Q: The target is a polyhydroxyalkanoic acid system protein from Xanthobacteraceae: MAPPLTVSVPHKLGREEAVRRLQQGTSLLREKFGNQVQILEETWVDSNLDFRIAAMGQQASGKIEVADDQVNLAVELPYLLHLAGTKIKEMVQKQGALLLEKK

The starting design is a 76-residue minibinder: SNNEERRADLLIQMEAVEAALYAVDKFTAQLEADAASGGPMPPEEIRRQLEELARYRRRLMRELRRLEEEAEAASN

A model of the two together, with the target as the first chain:
Amino acid sequence: MAPPLTVSVPHKLGREEAVRRLQQGTSLLREKFGNQVQILEETWVDSNLDFRIAAMGQQASGKIEVADDQVNLAVELPYLLHLAGTKIKEMVQKQGALLLEKK
Amino acid sequence: SNNEERRADLLIQMEAVEAALYAVDKFTAQLEADAASGGPMPPEEIRRQLEELARYRRRLMRELRRLEEEAEAASN
């Protein structure tokens, strides 16, 4: 059993705006990529998200903790995708930084 | 432009598919090495997993081809 992939993305938005941006991001995924990505679970409790997604015939689940100055992500990947974990982590860090970029 | 945004979205999707292909190729290589060296997994199970990886790889390649065609169409 592989350990979860962990990613931390710093930001300067503050907790409330970062949560708003993440909620906007999940809405965008549903709108733009609904044929490719299915959000199976999106459960917010305060500034914490539990999620499960399906894409490319695989499922991933995890948690996002939103703090004032960073967002912490822990993703449980299927064993197959864990083999590309470094590559996936880099993609998540890049896209997360773009999503949380202060305008 | 709409085309620039659509192309950027397609490139992100292509990058994700390529990561999955990388994982498939790594696992396939691991299974093939195990088969050649007589690792602990039974040969029938190795064969079953290689067949599953091959099917999944074909699915990923079809998706990548589709995304490439859409990205080319979006470029002009």

Where do they meet?

A: The binder's first helix lies across a largely hydrophobic target surface that includes Phe33, Met56, Leu80 and Met91, along with the charged Lys32 and Lys87. Its second helix adds contacts with the target's Met56 and Leu80. All structures and outcomes here are computed predictions, untested by experiment.

Q: What does changing the binder's phenylalanine 27 to arginine do?

A: It is predicted to boost binding greatly, giving the new working design. Both side chains rest against the target's Tyr79, Leu80 and Leu83, though binder Val24 loses touch with Leu80. Arginine may preserve the packing with its long stem while offering a tip better suited to water.

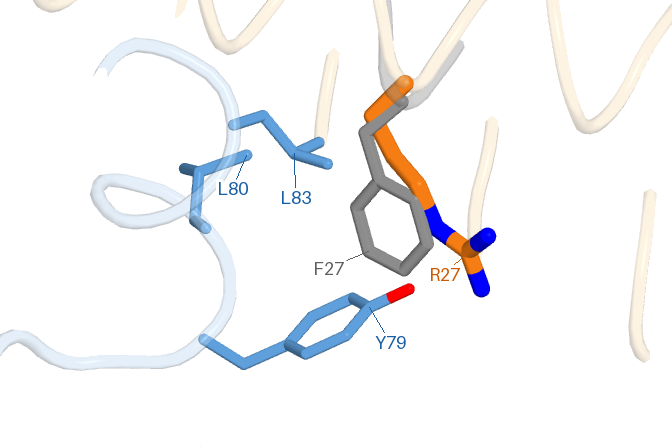
Phenylalanine 27 to arginine, with the old side chain gray, the new one orange, and target Tyr79, Leu80 and Leu83 blue. These views use one predicted model apiece and draw its polar contacts as dashes; the text counts only contacts that most of the models share.

Q: And leucine 60 to methionine, in the second helix?

A: This is superior by the score and is carried forward. Either residue touches Met56 in a target loop, and binder Val24 regains target Leu80. Flexible, unbranched methionine perhaps fits the loop more comfortably.

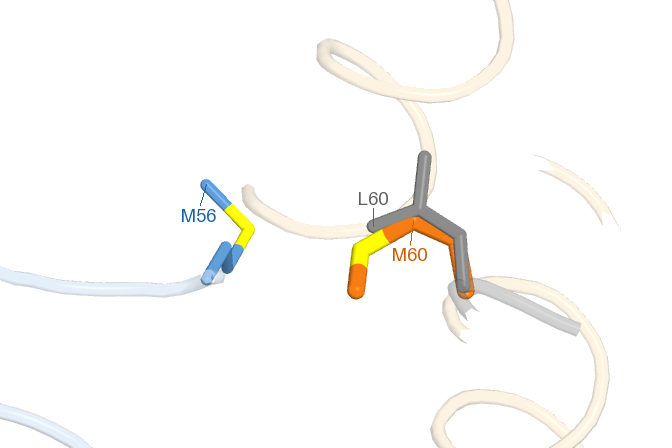
Leucine 60 to methionine, beside target Met56.

Q: How does glutamate 5 to tyrosine fare?

A: The variant is expected to be a much weaker binder. Glu5, early in the first helix, forms a salt bridge with target Lys32. Tyrosine cannot supply that charge, but with no reliable bound arrangement predicted, the cause is uncertain.

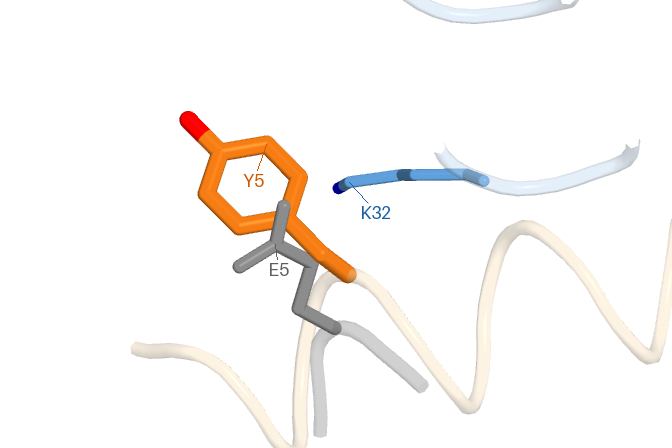
Glutamate 5 to tyrosine, overlaid on the earlier design's pose near target Lys32.

Q: What about glutamate 5 to aspartate?

A: Predicted binding is about unchanged, so Glu5 stays. The shorter acid loses the bridge to target Lys32 and finds no lasting partner. That bridge thus seems dispensable, and tyrosine's problem may be its bulk or the missing negative charge.

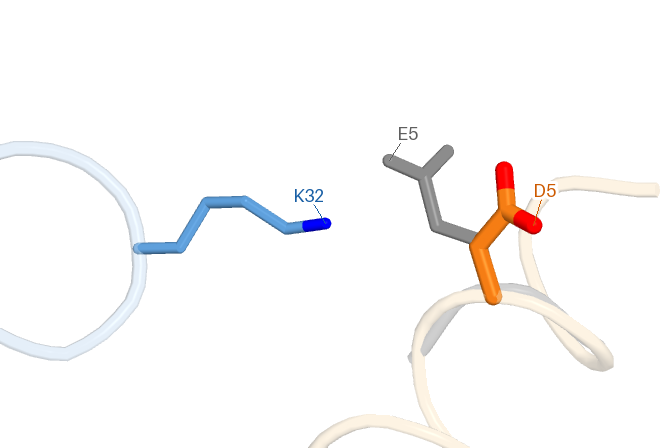
Glutamate 5 to aspartate, near target Lys32.

Q: What comes of isoleucine 12 to tyrosine?

A: It is inferior by the score. Tyrosine keeps isoleucine's contact with target Gln95, leans on Met91 and hydrogen-bonds to that residue's backbone. These added contacts do not explain the decline.

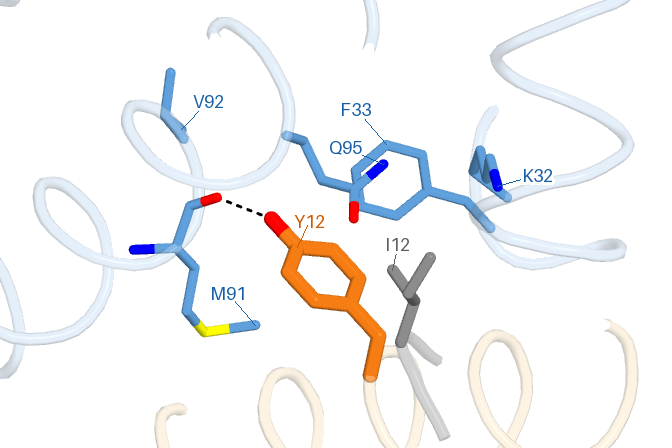
Isoleucine 12 to tyrosine, among target Lys32, Phe33, Met91 and Gln95.

Q: And the binder's tyrosine 56 to tryptophan?

A: That replacement is predicted to diminish binding sharply. From the second helix, Tyr56 hydrogen-bonds to the backbone of target Met56 and lies against Gln58 and Leu80. Tryptophan retains the packing without the bond, and binder Ala16 parts from Met56. The hydroxyl may matter, or the larger ring may fit poorly.

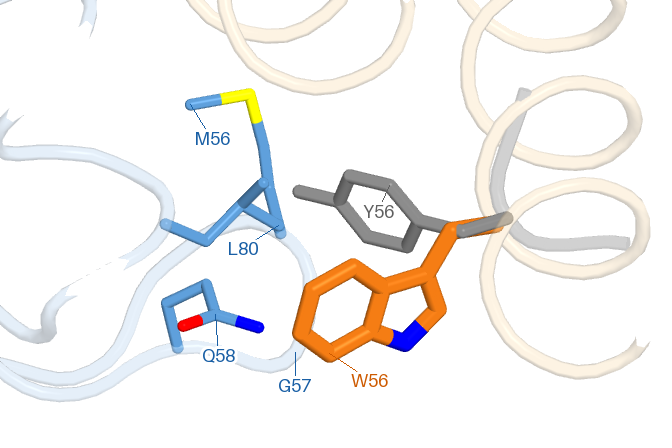
Tyrosine 56 to tryptophan, with target Met56, Gly57, Gln58 and Leu80.

Q: What happens with tyrosine 22 to glutamate?

A: A far weaker binder is expected. Tyr22, on the first helix, covers the target's Ala84 and Lys87, whereas the variant cannot be placed with confidence. Despite the nearby lysine, this spot appears to prefer nonpolar surface to an acid.

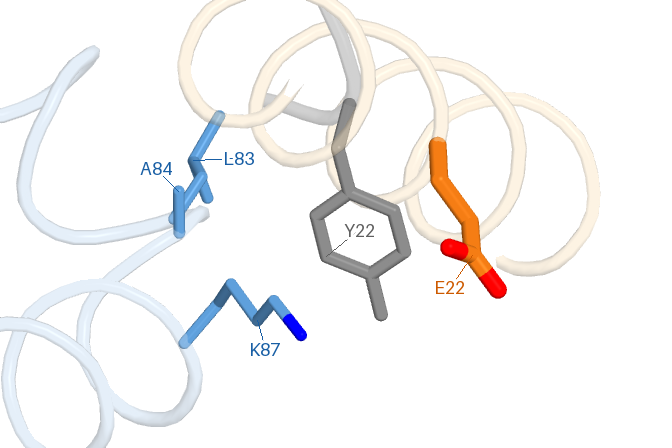
Tyrosine 22 to glutamate, with target Leu83, Ala84 and Lys87.

Q: How about tyrosine 56 to lysine?

A: By the score it is far inferior, and no dependable pose emerges. A flexible, charged chain probably cannot reproduce the ring's packing on target Gln58 and Leu80 or its hydrogen bond to the Met56 backbone.

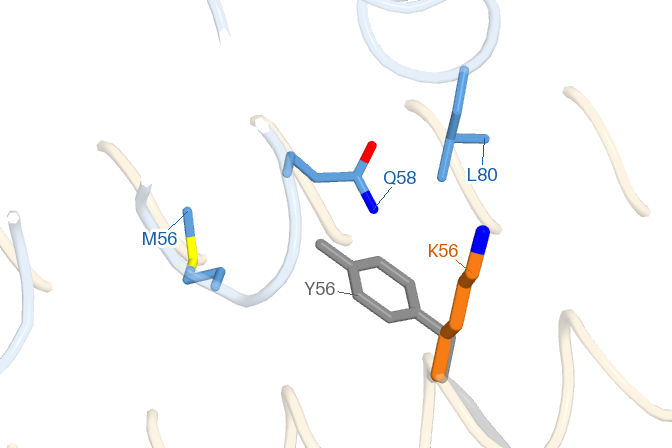
Tyrosine 56 to lysine, with target Met56, Gln58 and Leu80.

Q: And tyrosine 56 to phenylalanine?

A: This too is predicted to diminish binding greatly. The ring touches target Met56 and Leu80, but the hydrogen bond is gone and the binder shifts. Its Ala16 and Val17 leave Met56, while contacts rearrange around target Lys32 and Phe33. Since only the hydroxyl is removed, its bond likely holds the binder in position.

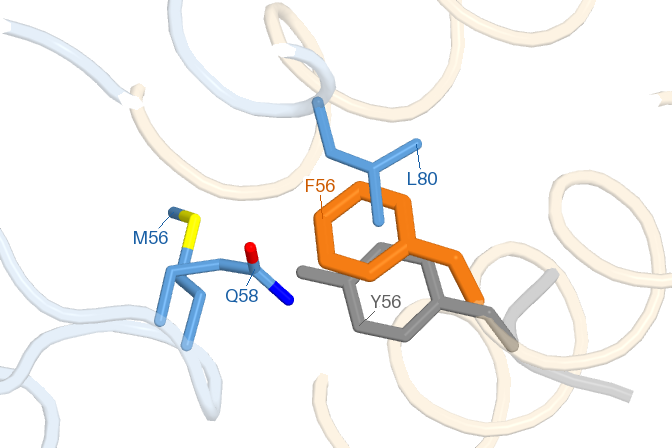
Tyrosine 56 to phenylalanine, with target Met56, Gln58 and Leu80.

Q: What does the step from alanine 19 to isoleucine bring?

A: It is expected to give a stronger binder, and it joins the working design. Alanine, midway along the first helix, only grazes the target's Ala84, Ile88 and Met91. Isoleucine settles against Lys87, Ile88 and Met91, plausibly filling hydrophobic space that a methyl group leaves open.

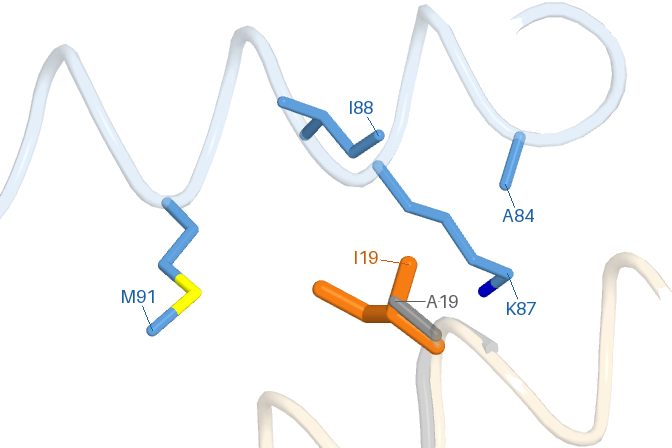
Alanine 19 to isoleucine, facing target Ala84, Lys87, Ile88 and Met91.

Q: And valine 24 to methionine?

A: Weaker binding is predicted, so valine remains. Both meet target Leu80, but binder Ala16 loses target Met56. The longer side chain may nudge the first helix out of place.

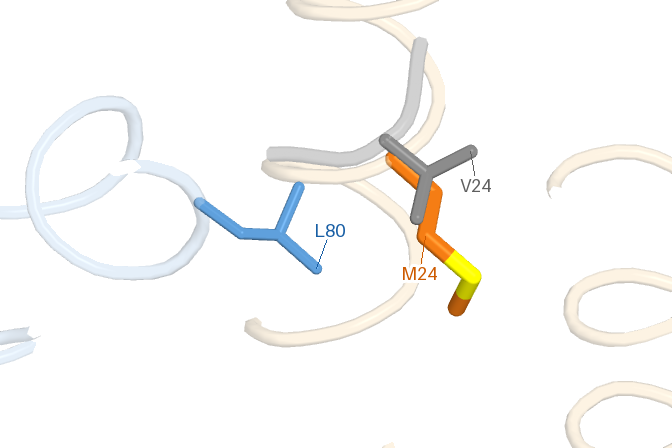
Valine 24 to methionine, beside target Leu80.

Q: What about aspartate 9 to glutamate?

A: The two are about level by the score, and Asp9 is retained. Glutamate still touches target Phe33 but gives up the salt bridge to Lys32, while binder Gln13 reaches target Gln36. These changes may offset each other.

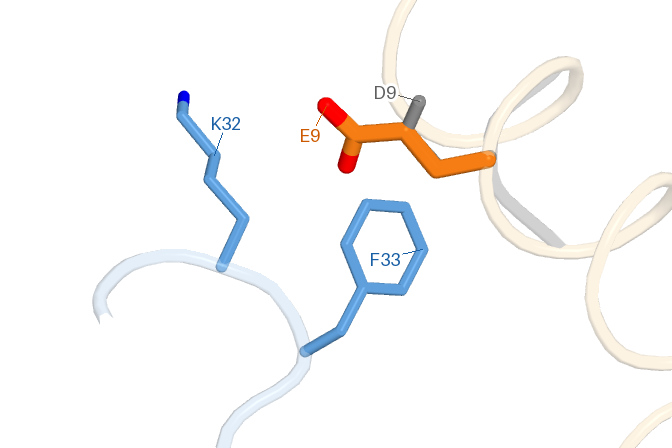
Aspartate 9 to glutamate, near target Lys32 and Phe33.

Q: How does isoleucine 12 to leucine compare?

A: It is expected to bind about equally well, so Ile12 stays. Leucine touches target Lys32, Phe33 and Met91 as well as Gln95, and binder Gln13 gains hydrogen bonds with target Lys32 and Gln36. However, binder Glu5 loses its salt bridge and Asp9 leaves Phe33, suggesting an even trade.

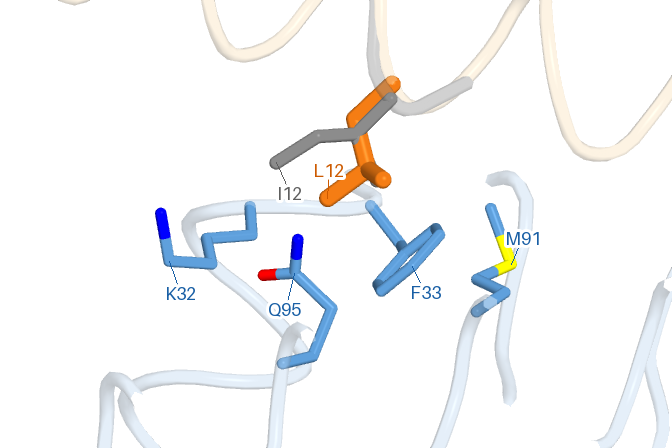
Isoleucine 12 to leucine, among target Lys32, Phe33, Met91 and Gln95.

Q: What follows from glutamate 15 to tyrosine?

A: The result is markedly inferior by the score. Glu15 lies against Met91 on a target helix. A ring might seem a good partner for methionine, but the variant has no trustworthy pose, leaving the loss unexplained.

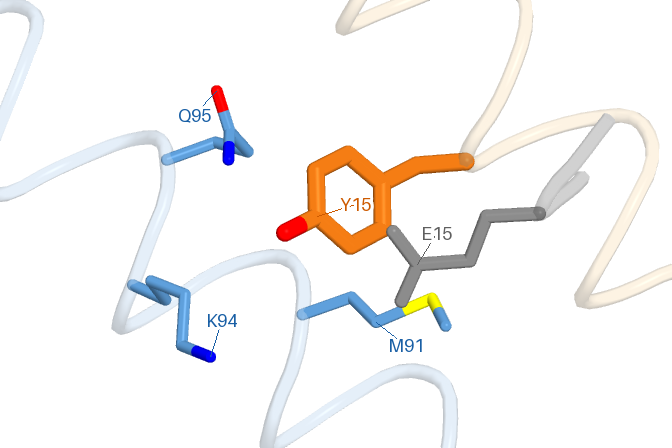
Glutamate 15 to tyrosine, with target Met91, Lys94 and Gln95.

Q: And tyrosine 22 to leucine?

A: Predicted binding hardly moves, and the working design keeps tyrosine. Leucine holds on to target Ala84 but not Lys87. Set beside the glutamate result, this suggests that hydrophobic character matters more here than an aromatic ring.

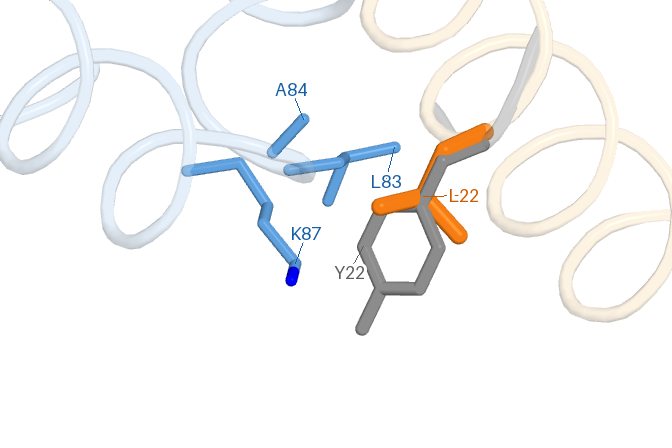
Tyrosine 22 to leucine, with target Leu83, Ala84 and Lys87.

Q: What about arginine 59 to threonine?

A: This step is neutral by the score and is not kept. Arg59, on the second helix, merely brushes target Met56 and Gly57, and threonine makes no consistent contact. The position seems peripheral.

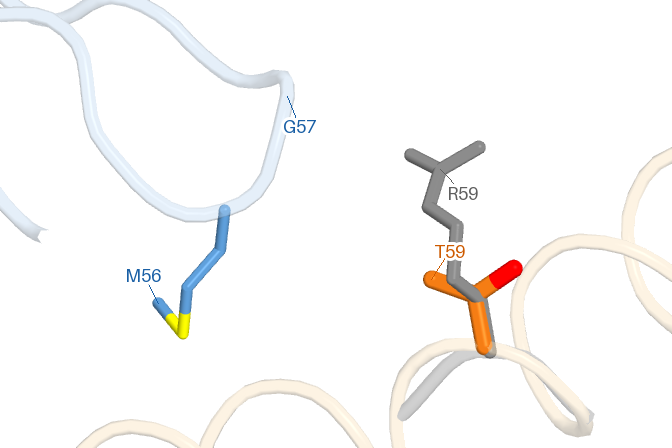
Arginine 59 to threonine, near target Met56 and Gly57.

Q: How does alanine 23 to glutamine turn out?

A: It is predicted to diminish binding severely. Ala23 sits against target Leu80, and no convincing complex is found with glutamine. There is probably little room for a longer, polar side chain on this leucine-rich patch.

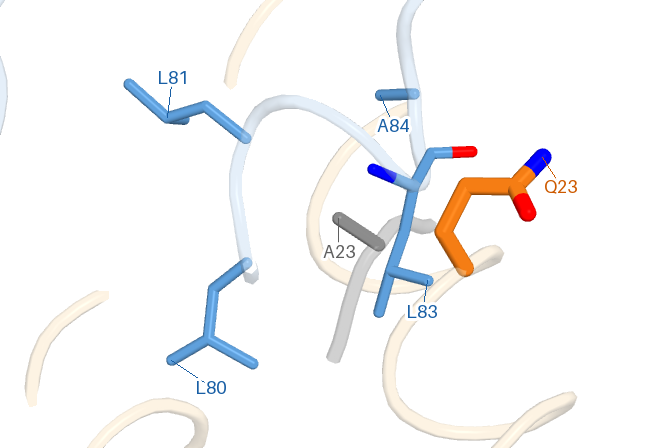
Alanine 23 to glutamine, facing target Leu80, Leu81, Leu83 and Ala84.

Q: And valine 24 to tyrosine?

A: This is expected to be a much weaker binder. Tyrosine reaches target Leu81 in addition to Leu80, but binder Ala16 and Val17 lose target Met56, and binder Ala23 loses Leu80. As with methionine, extra bulk seems to pry the helix away.

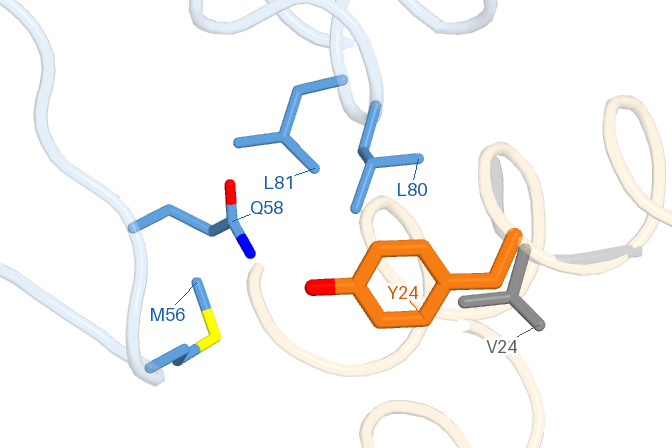
Valine 24 to tyrosine, with target Met56, Gln58, Leu80 and Leu81.

Q: Which design is best overall?

A: The one combining phenylalanine 27 to arginine, leucine 60 to methionine and alanine 19 to isoleucine: SNNEERRADLLIQMEAVEIALYAVDKRTAQLEADAASGGPMPPEEIRRQLEELARYRRRMMRELRRLEEEAEAASN

It is far superior to the start by the score. Its interface is confidently predicted and includes a hydrogen bond from Arg27 to target Tyr79.

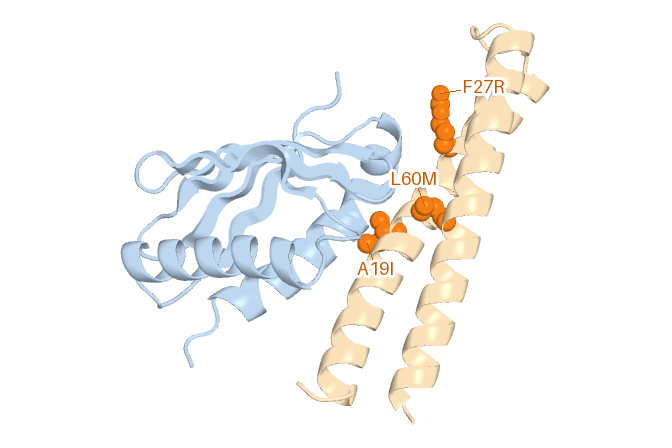
The whole final complex, with the target pale blue, the binder pale orange and side chains that differ from the start as orange spheres.

Q: So what does this target want from a binder?

A: At the target's Met56 loop, the predictions favor binder Tyr56, with its hydroxyl bonded to the backbone, supported by Met60 and the compact Ala16, Val17 and Ala20. Along the target's helical stretch from Tyr79 to Met91, they favor arginine at binder position 27, isoleucine at 19, tyrosine or leucine at 22, and small nonpolar residues at 23 and 24. Near target Lys32, either acid serves at binder positions 5 and 9, while isoleucine or leucine suits 12.

They disfavor tyrosine at binder positions 5, 12 and 15, glutamate at 22, added bulk at 23 or 24, and any of the tried replacements for Tyr56, even the closely similar phenylalanine.